# Mutating a minibinder against a DNA repair methyltransferase

The target is methylated-DNA--protein-cysteine methyltransferase from Bacillota, possibly a single domain of it.

Target sequence: MEKIFNETYLTEIGKIAIYATESKIVKIEYVDNVVNTNNGSKLTDKAAFEINDFVHGKIKSFSVPYEAKGTDFQKKVWNALLQIPYGKTKTYSQIASEIGSPKGARAVGNACNQNPLPIIIPCHRAIHKDGSLGGYASGVDKKKYLLLIEGNKLSAGTCFCD

Starting 70-residue binder: MKFSRSFKKLFVEEVYKELGGKVDYEKAQKKIEEILDDPDVKSYGDALKKIEKLKEKFEKEIEEKERKNQ

Modelled complex:
Amino acid sequence: MEKIFNETYLTEIGKIAIYATESKIVKIEYVDNVVNTNNGSKLTDKAAFEINDFVHGKIKSFSVPYEAKGTDFQKKVWNALLQIPYGKTKTYSQIASEIGSPKGARAVGNACNQNPLPIIIPCHRAIHKDGSLGGYASGVDKKKYLLLIEGNKLSAGTCFCD
Amino acid sequence: MKFSRSFKKLFVEEVYKELGGKVDYEKAQKKIEEILDDPDVKSYGDALKKIEKLKEKFEKEIEEKERKNQ
Repeated sequence: MEKIFNETYLTEIGKIAIYATESKIVKIEYVDNVVNTNNGSKLTDKAAFEINDFVHGKIKSFSVPYEAKGTDFQKKVWNALLQIPYGKTKTYSQIASEIGSPKGARAVGNACNQNPLPIIIPCHRAIHKDGSLGGYASGVDKKKYLLLIEGNKLSAGTCFCD
Repeated sequence: MKFSRSFKKLFVEEVYKELGGKVDYEKAQKKIEEILDDPDVKSYGDALKKIEKLKEKFEKEIEEKERKNQ
């Protein structure tokens, strides 16, 4: 049985709990309060610092080791999310087609909602065909914020899109 | 453990907010940064413990000021 470390953190994207084994980050969740658990680790601390650097635009990808446990279908979806470049989005239907389940857009959305590692696995980059955002862990406003940061909209009016 | 300037600002603003803005902002900033810059702070959890003790000290100072204003 593997020990799980966890701590809660204040970050620019909000208050989060991070869970890790000795070797891998395994869960991230938004929480209402930062409370010392006395059960953190160097790895959970590093993940929090990388998340904060990511929100500040200092990094666009993560170096911390992580593992998202789930069904084979869920893992296909999460791997497809990881291929969406920073600053880009895909629709749930596009992801469904790419993983070989072209009629499975609803199932893709459900897998996104079950993402154990939001931010690191970029489920915020999956949206509806009509451009609406769909769901996100802890609400749509954090999804909007992450998309805004990635879309280079932090200053007035100018967009240098790819 | 080394906290970035943005992390230090987050801590200062959160503590100031939790105390209802009833402490001297510059004093709170200085004390919080002293904790976060301390090389003996080995983890985020260590920082949180020290920040909680600092908040308790500020809460007592606020209560004392409010008592004197009665």

The binder's M1, F3 and F7 gather around target F49, on a helix. Binder L10 and E14 lie along the target's L10–K15 stretch, while Y44, L48 and K49, on the binder's third helix, meet a strand and a neighbouring loop.

All structures and binding effects here come from computer models, not measurements. Each mutant is built from and compared with the reference, the best design so far.

## G45S and L48K

Binder G45 grazes target E7 and N36, and binder L48 rests against target V34 and N36. With G45S and L48K, how would the binder fare?

Result: Likely far better, and this becomes the reference. S45 makes little contact. K48 lies along target E7 and V34, forms a salt bridge with E7, and hydrogen-bonds to T8 and the V35 backbone. Lysine's greasy stem and charged tip seem to suit this site, though neither mutation is tested alone here.

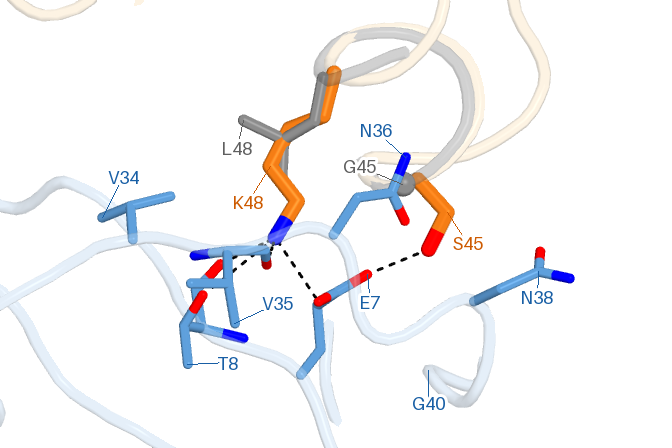
L48K and G45S near target E7, T8 and V34, with old side chains gray, new ones orange and target residues blue. Dashes in these pictures mark polar contacts in a single prediction; the text follows the consensus of the predictions, so the two can differ.

## F7M

Binder F7, on the first helix, contacts target F49 and N52. Does F7M do anything to binding?

Result: Yes, it is predicted to strengthen it, and M7 is kept. The partners are unchanged, so contacts do not explain the gain; flexible methionine may simply fit better.

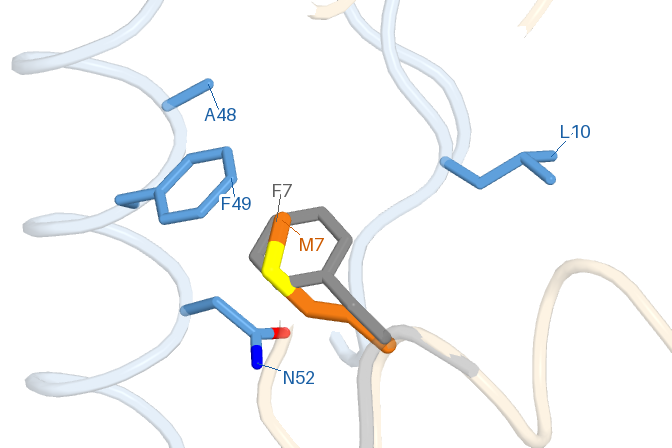
F7M beside target F49 and N52.

## K2L

Binder K2, in the N-terminal loop, brushes target F49. Is K2L enhancing, neutral or detrimental?

Result: Detrimental, by prediction. L2 settles against target F49, but binder M1 loses both D45 and F49. The leucine may displace its neighbour.

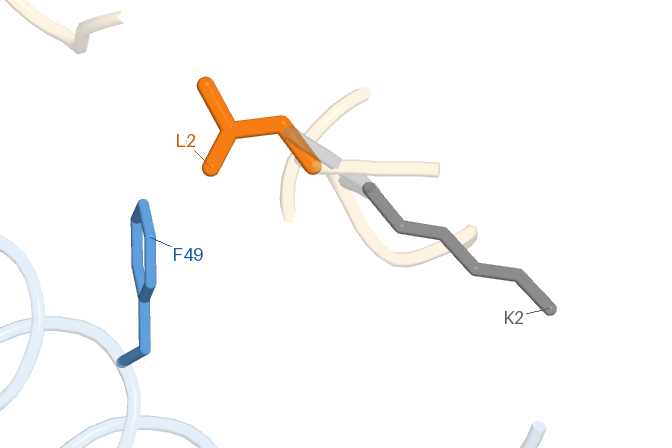
K2L beside target F49.

## Y44Q

Binder Y44 leans on target Y9 and hydrogen-bonds to the target's L10 backbone and, through its own backbone, to D45. True or false: Y44Q would outperform the reference?

Result: False, it is expected to do far worse. Q44 keeps the Y9 and L10 contacts but loses the D45 bond, and binder F3 leaves target F49. Despite new contacts elsewhere, the ring's bulk is probably missed.

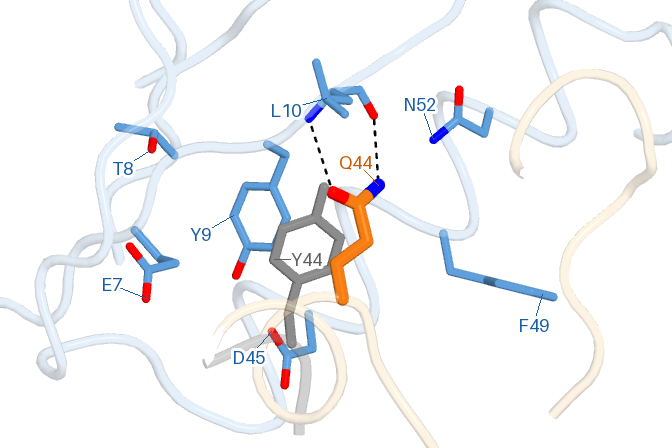
Y44Q near target Y9, L10 and D45.

## L10R and K49T

Binder L10 covers target L10, T11 and E12, and binder K49 hydrogen-bonds to target N38. Do L10R and K49T favour binding or disfavour it?

Result: They strongly disfavour it in the prediction, which yields no reliable placement for the binder. A long, charged arginine may suit the leucine's site poorly, but either mutation could be responsible.

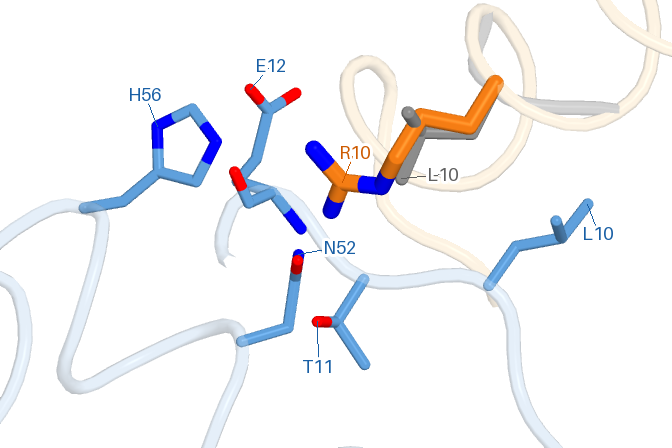
L10R, overlaid on the reference pose, near target L10, T11 and E12.

## Y44L and K48Q

Binder Y44 engages target Y9, L10 and D45, while binder K48 bridges to target E7. Where does a mutant with Y44L and K48Q stand?

Result: Far behind the reference, as modelled. L44 retains only target Y9. Q48 bonds to the target's T8 and L10 backbone but gives up E7 and V34. Both losses plausibly matter.

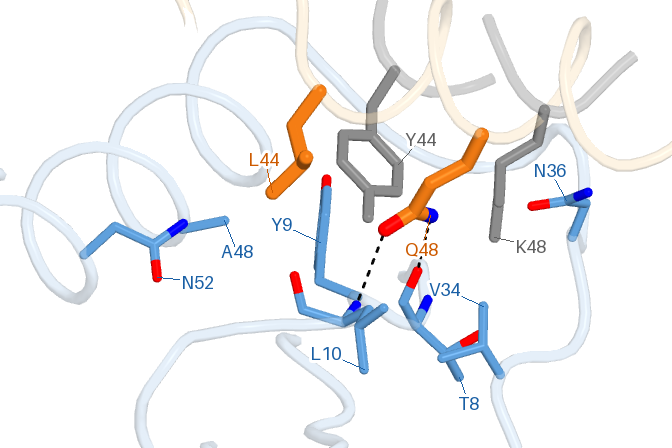
Y44L and K48Q near target T8, Y9 and L10.

## L10F and Y44F

Binder L10 and Y44 both contact target L10, the tyrosine by a hydrogen bond. How would the binder fare with L10F and Y44F?

Result: Likely far worse, and its position on the target is uncertain. F44 lacks the hydroxyl for that bond and F10 adds bulk; their effects cannot be separated.

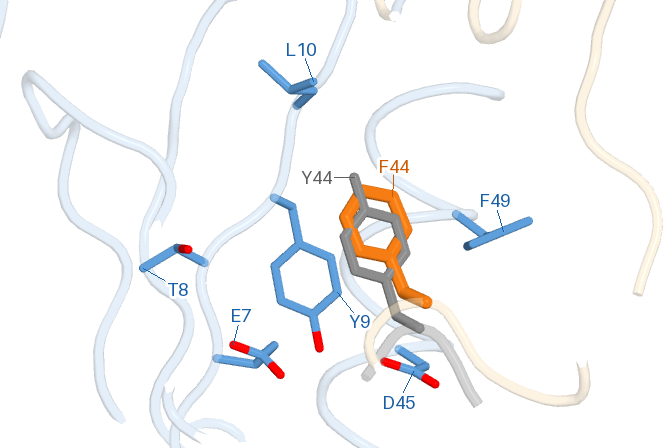
Y44F near target Y9, L10 and D45.

## M7N

Binder M7 sits against target F49 and N52. Does M7N affect binding?

Result: Yes, it is predicted to weaken it. N7 only skims target L10, F49 and N52. Asparagine is probably too short and polar for a spot that methionine and phenylalanine can fill.

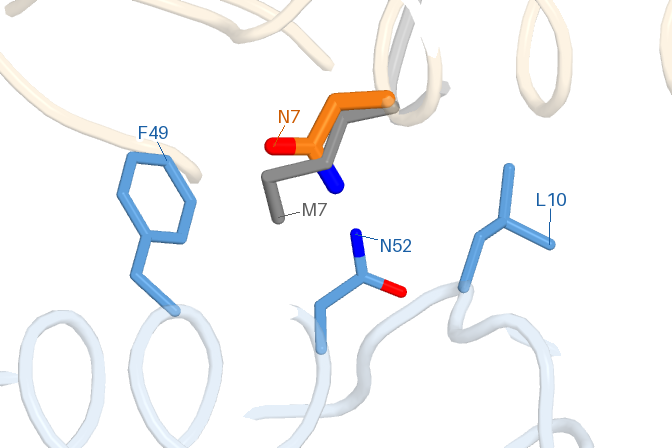
M7N near target L10, F49 and N52.

## S45G and E52F

Binder S45 lightly touches target E7, N36 and N38, and binder E52 has no lasting partner. Are S45G and E52F together enhancing, neutral or detrimental?

Result: Enhancing, by prediction, and both enter the reference. F52 lies against target V35 and N36, G45 stays marginal, and binder S43 replaces K49 in bonding to target N38. The ring's added coverage of the loop is a plausible cause, though it is not isolated.

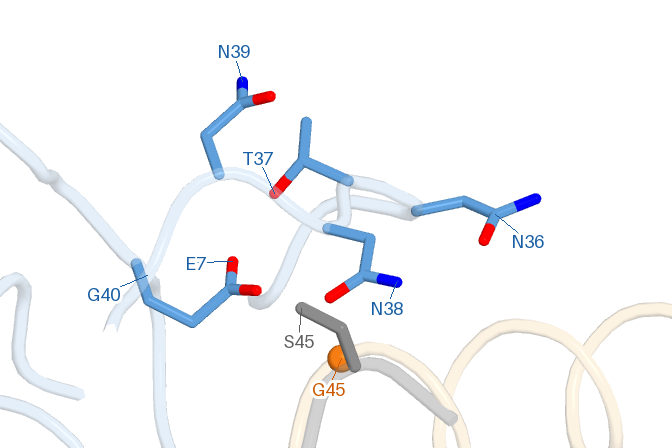
S45G near target E7, T37 and N38.

## K48R

Binder K48 runs along target E7 and V34, pairs with E7's charge, and bonds to T8, V35 and now T37. True or false: K48R would outperform the reference?

Result: False, it is expected to underperform. R48 keeps the salt bridge but loses the snug contact with target E7 and the bond to T37, and binder F52 leaves target V35. Fit apparently matters beyond charge.

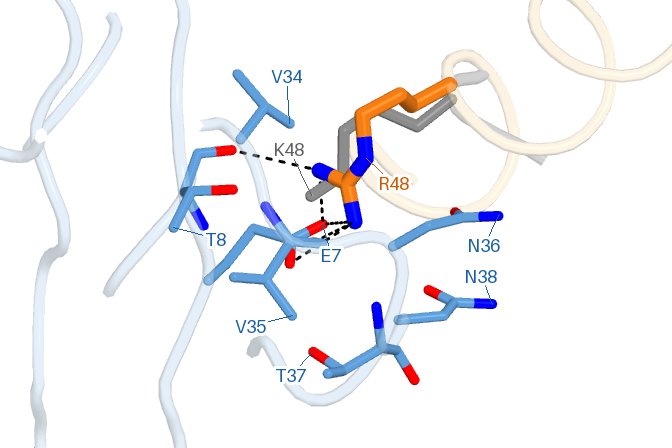
K48R among target E7, T8, V34 and T37.

## L10Y and F52Y

Binder L10 lies over target L10–E12, and binder F52 over target V35 and N36. Do L10Y and F52Y favour binding?

Result: The model says they disfavour it. Y10 adds hydrogen bonds to target E12 and H56, but Y52 loses V35 and binder K48 fits less closely against target E7. The new bonds may not repay the poorer packing.

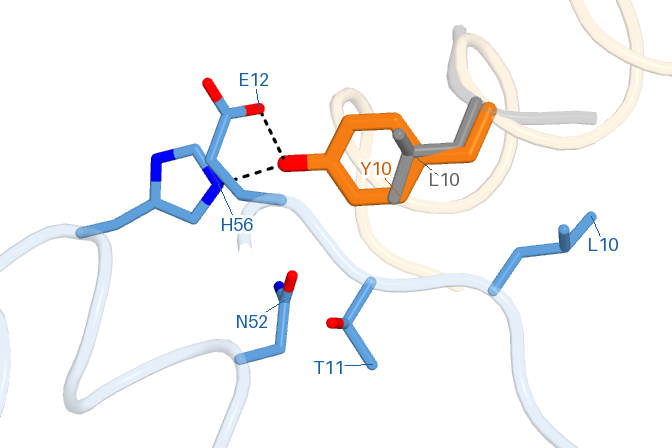
L10Y near target L10, E12 and H56.

## K2T

Binder K2 makes only glancing contact with target F49. Where does K2T stand?

Result: About level with the reference in predicted binding, so K2 stays. T2 is just as peripheral, suggesting that the lysine's charge contributes little.

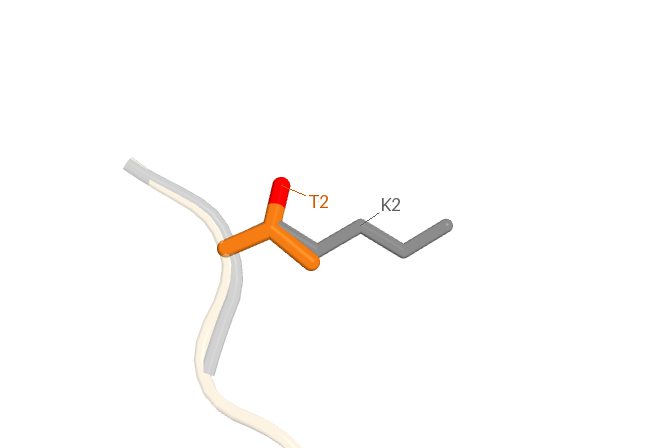
K2T, with no target residue close enough to be drawn.

## S4T and K48N

Binder S4 grazes target N52, and binder K48 spans the target's E7 strand and V34 loop. How would the binder fare with S4T and K48N?

Result: Likely worse. T4 has no stable partner, N48 keeps only a bond to the target's T8 backbone, and binder S6 loses target H56. Asparagine's short reach is a likely contributor.

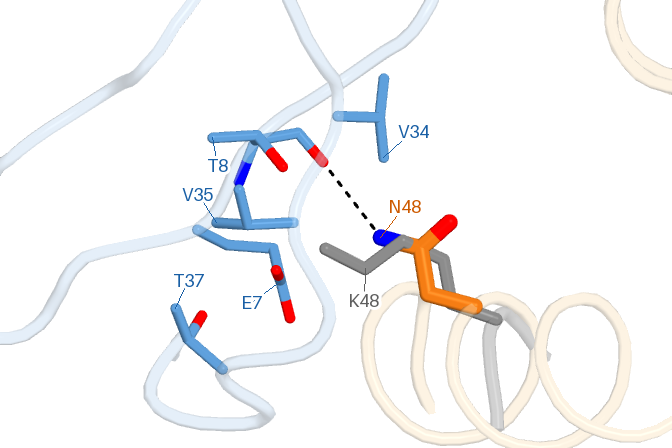
K48N near target E7, T8 and V34.

## L10A

Binder L10 stretches across target L10, T11 and E12. Does L10A change binding?

Result: Yes, it is predicted to weaken it. A10 reaches only target L10, so a methyl group seems too small to cover this patch.

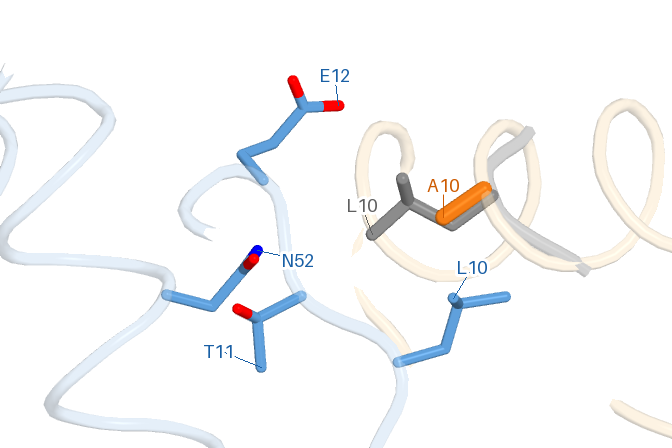
L10A near target L10, T11 and E12.

## K48L

Binder K48 combines packing against target E7 and V34 with a salt bridge and hydrogen bonds. Is K48L enhancing, neutral or detrimental?

Result: Roughly neutral, as computed, and K48 stays. L48 loses the polar bonds yet nestles against target E7, V34 and N36. Close packing may therefore suffice in this background, which cautions against crediting the first mutant's gain to the salt bridge alone.

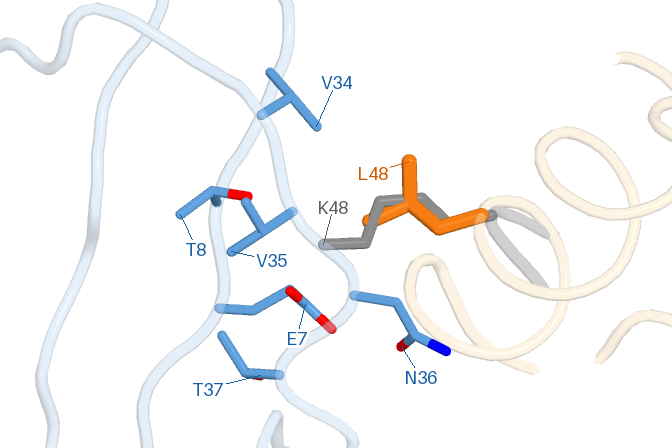
K48L among target E7, V34 and N36.

## K2N and F52Y

Binder K2 skims target F49, and binder F52 covers target V35 and N36. True or false: K2N with F52Y would outperform the reference?

Result: False, the two are expected to roughly tie, and the reference stands. N2 remains peripheral, while Y52 trades target V35 for a bond to the V34 backbone. Tyrosine looks tolerable here, hinting that L10Y caused the earlier pair's decline.

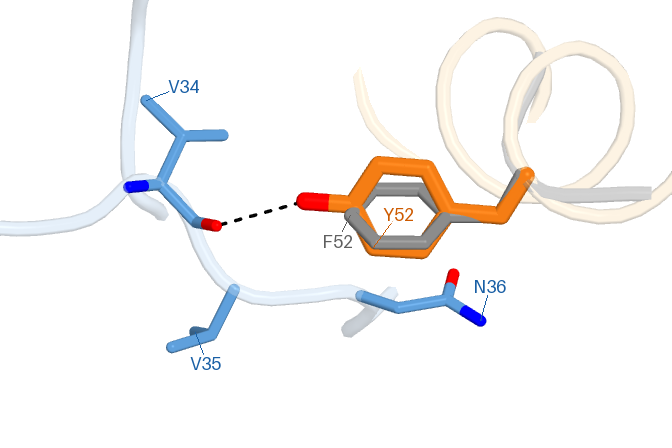
F52Y beside target V34, V35 and N36.

## F3L

Binder F3, in the N-terminal loop, rests on target F49. Does F3L favour binding or disfavour it?

Result: Neither, the prediction suggests, so F3 stays. L3 also meets target F49, although binder M1 loses target D45. A nonpolar side chain seems sufficient, with or without a ring.

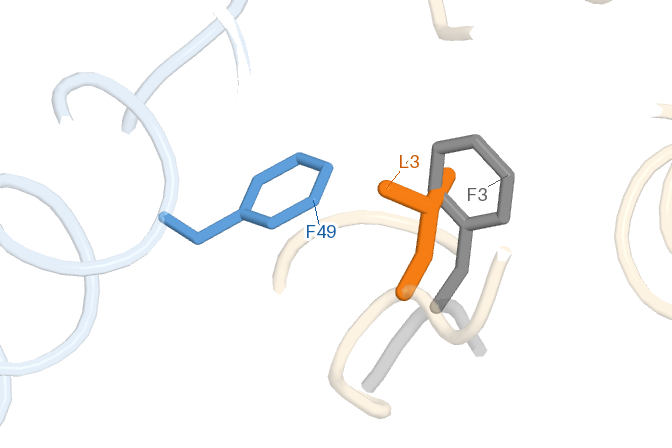
F3L beside target F49.

## S6F and L10M

Binder S6 hydrogen-bonds to target N52 and H56, and binder L10 covers target L10–E12. Where does a mutant with S6F and L10M stand?

Result: Behind the reference, as modelled. M10 keeps the leucine's partners, whereas F6 touches target H56 without either bond, and binder M7 loses target N52. That points toward S6F without proving it.

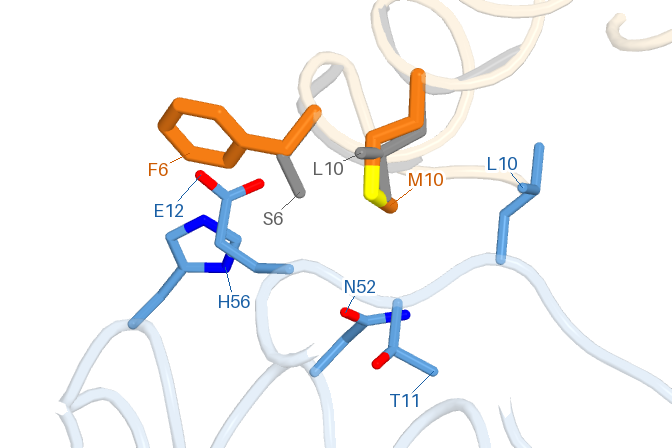
S6F and L10M near target L10, E12, N52 and H56.

## E14V and K48P

Binder E14 touches target L10 and forms a salt bridge with target K15, while binder K48 forms one with target E7. How would the binder fare with E14V and K48P?

Result: Likely far worse, with no dependable bound arrangement. Both charges are removed, and proline may also distort the binder's third helix.

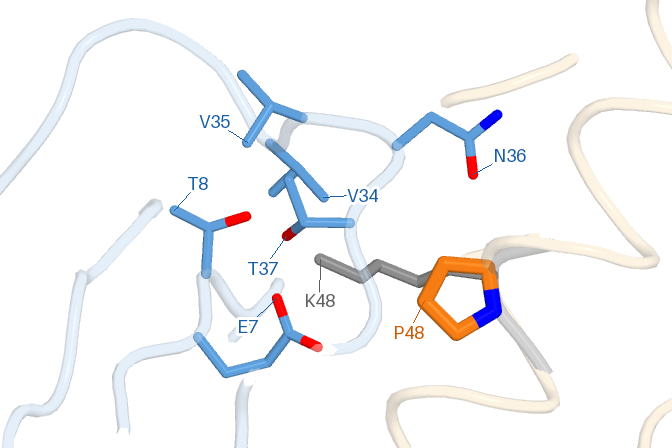
K48P, overlaid on the reference pose, near target E7, T8 and V34.

## The best design and what the target wants

The best design comes from the S45G and E52F mutant and differs from the start by F7M, L48K and E52F. It is predicted to bind far better than the start, with a confidently modelled interface.

Final sequence: MKFSRSMKKLFVEEVYKELGGKVDYEKAQKKIEEILDDPDVKSYGDAKKKIFKLKEKFEKEIEEKERKNQ

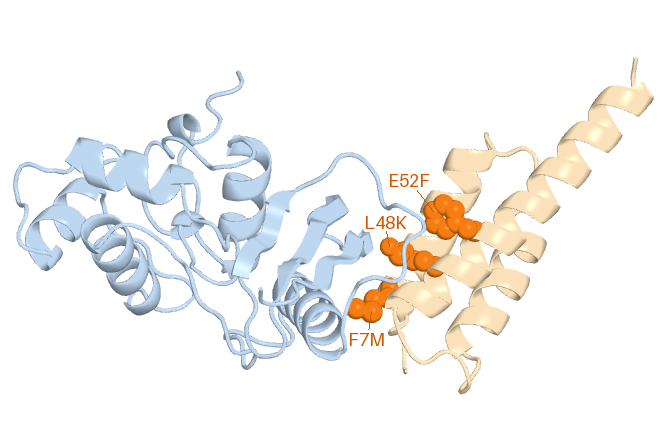
The final complex, with the target pale blue, the binder pale orange and side chains that differ from the start as orange spheres.

Along the target's strand and V34–N38 loop, the predictions favour tyrosine at binder position 44, offering both a ring and a hydrogen bond to the target's L10 backbone. Position 48 needs to fit closely against target E7 and V34, as lysine and leucine both do in the final background. An aromatic residue at 52 appears to suit target N36.

Around target F49, the predictions favour methionine at binder position 7 and phenylalanine or leucine at 3. Leucine at 10 covers target L10–E12. S6, bonding to target N52 and H56, and E14, pairing with target K15, look worth keeping, although each is changed only alongside another mutation.

The predictions argue against leucine at binder position 2, asparagine at 7, alanine at 10, glutamine at 44 and arginine at 48. Paired mutants also counsel against bulky residues at 6 or 10, other replacements of Y44, and amides or proline at 48.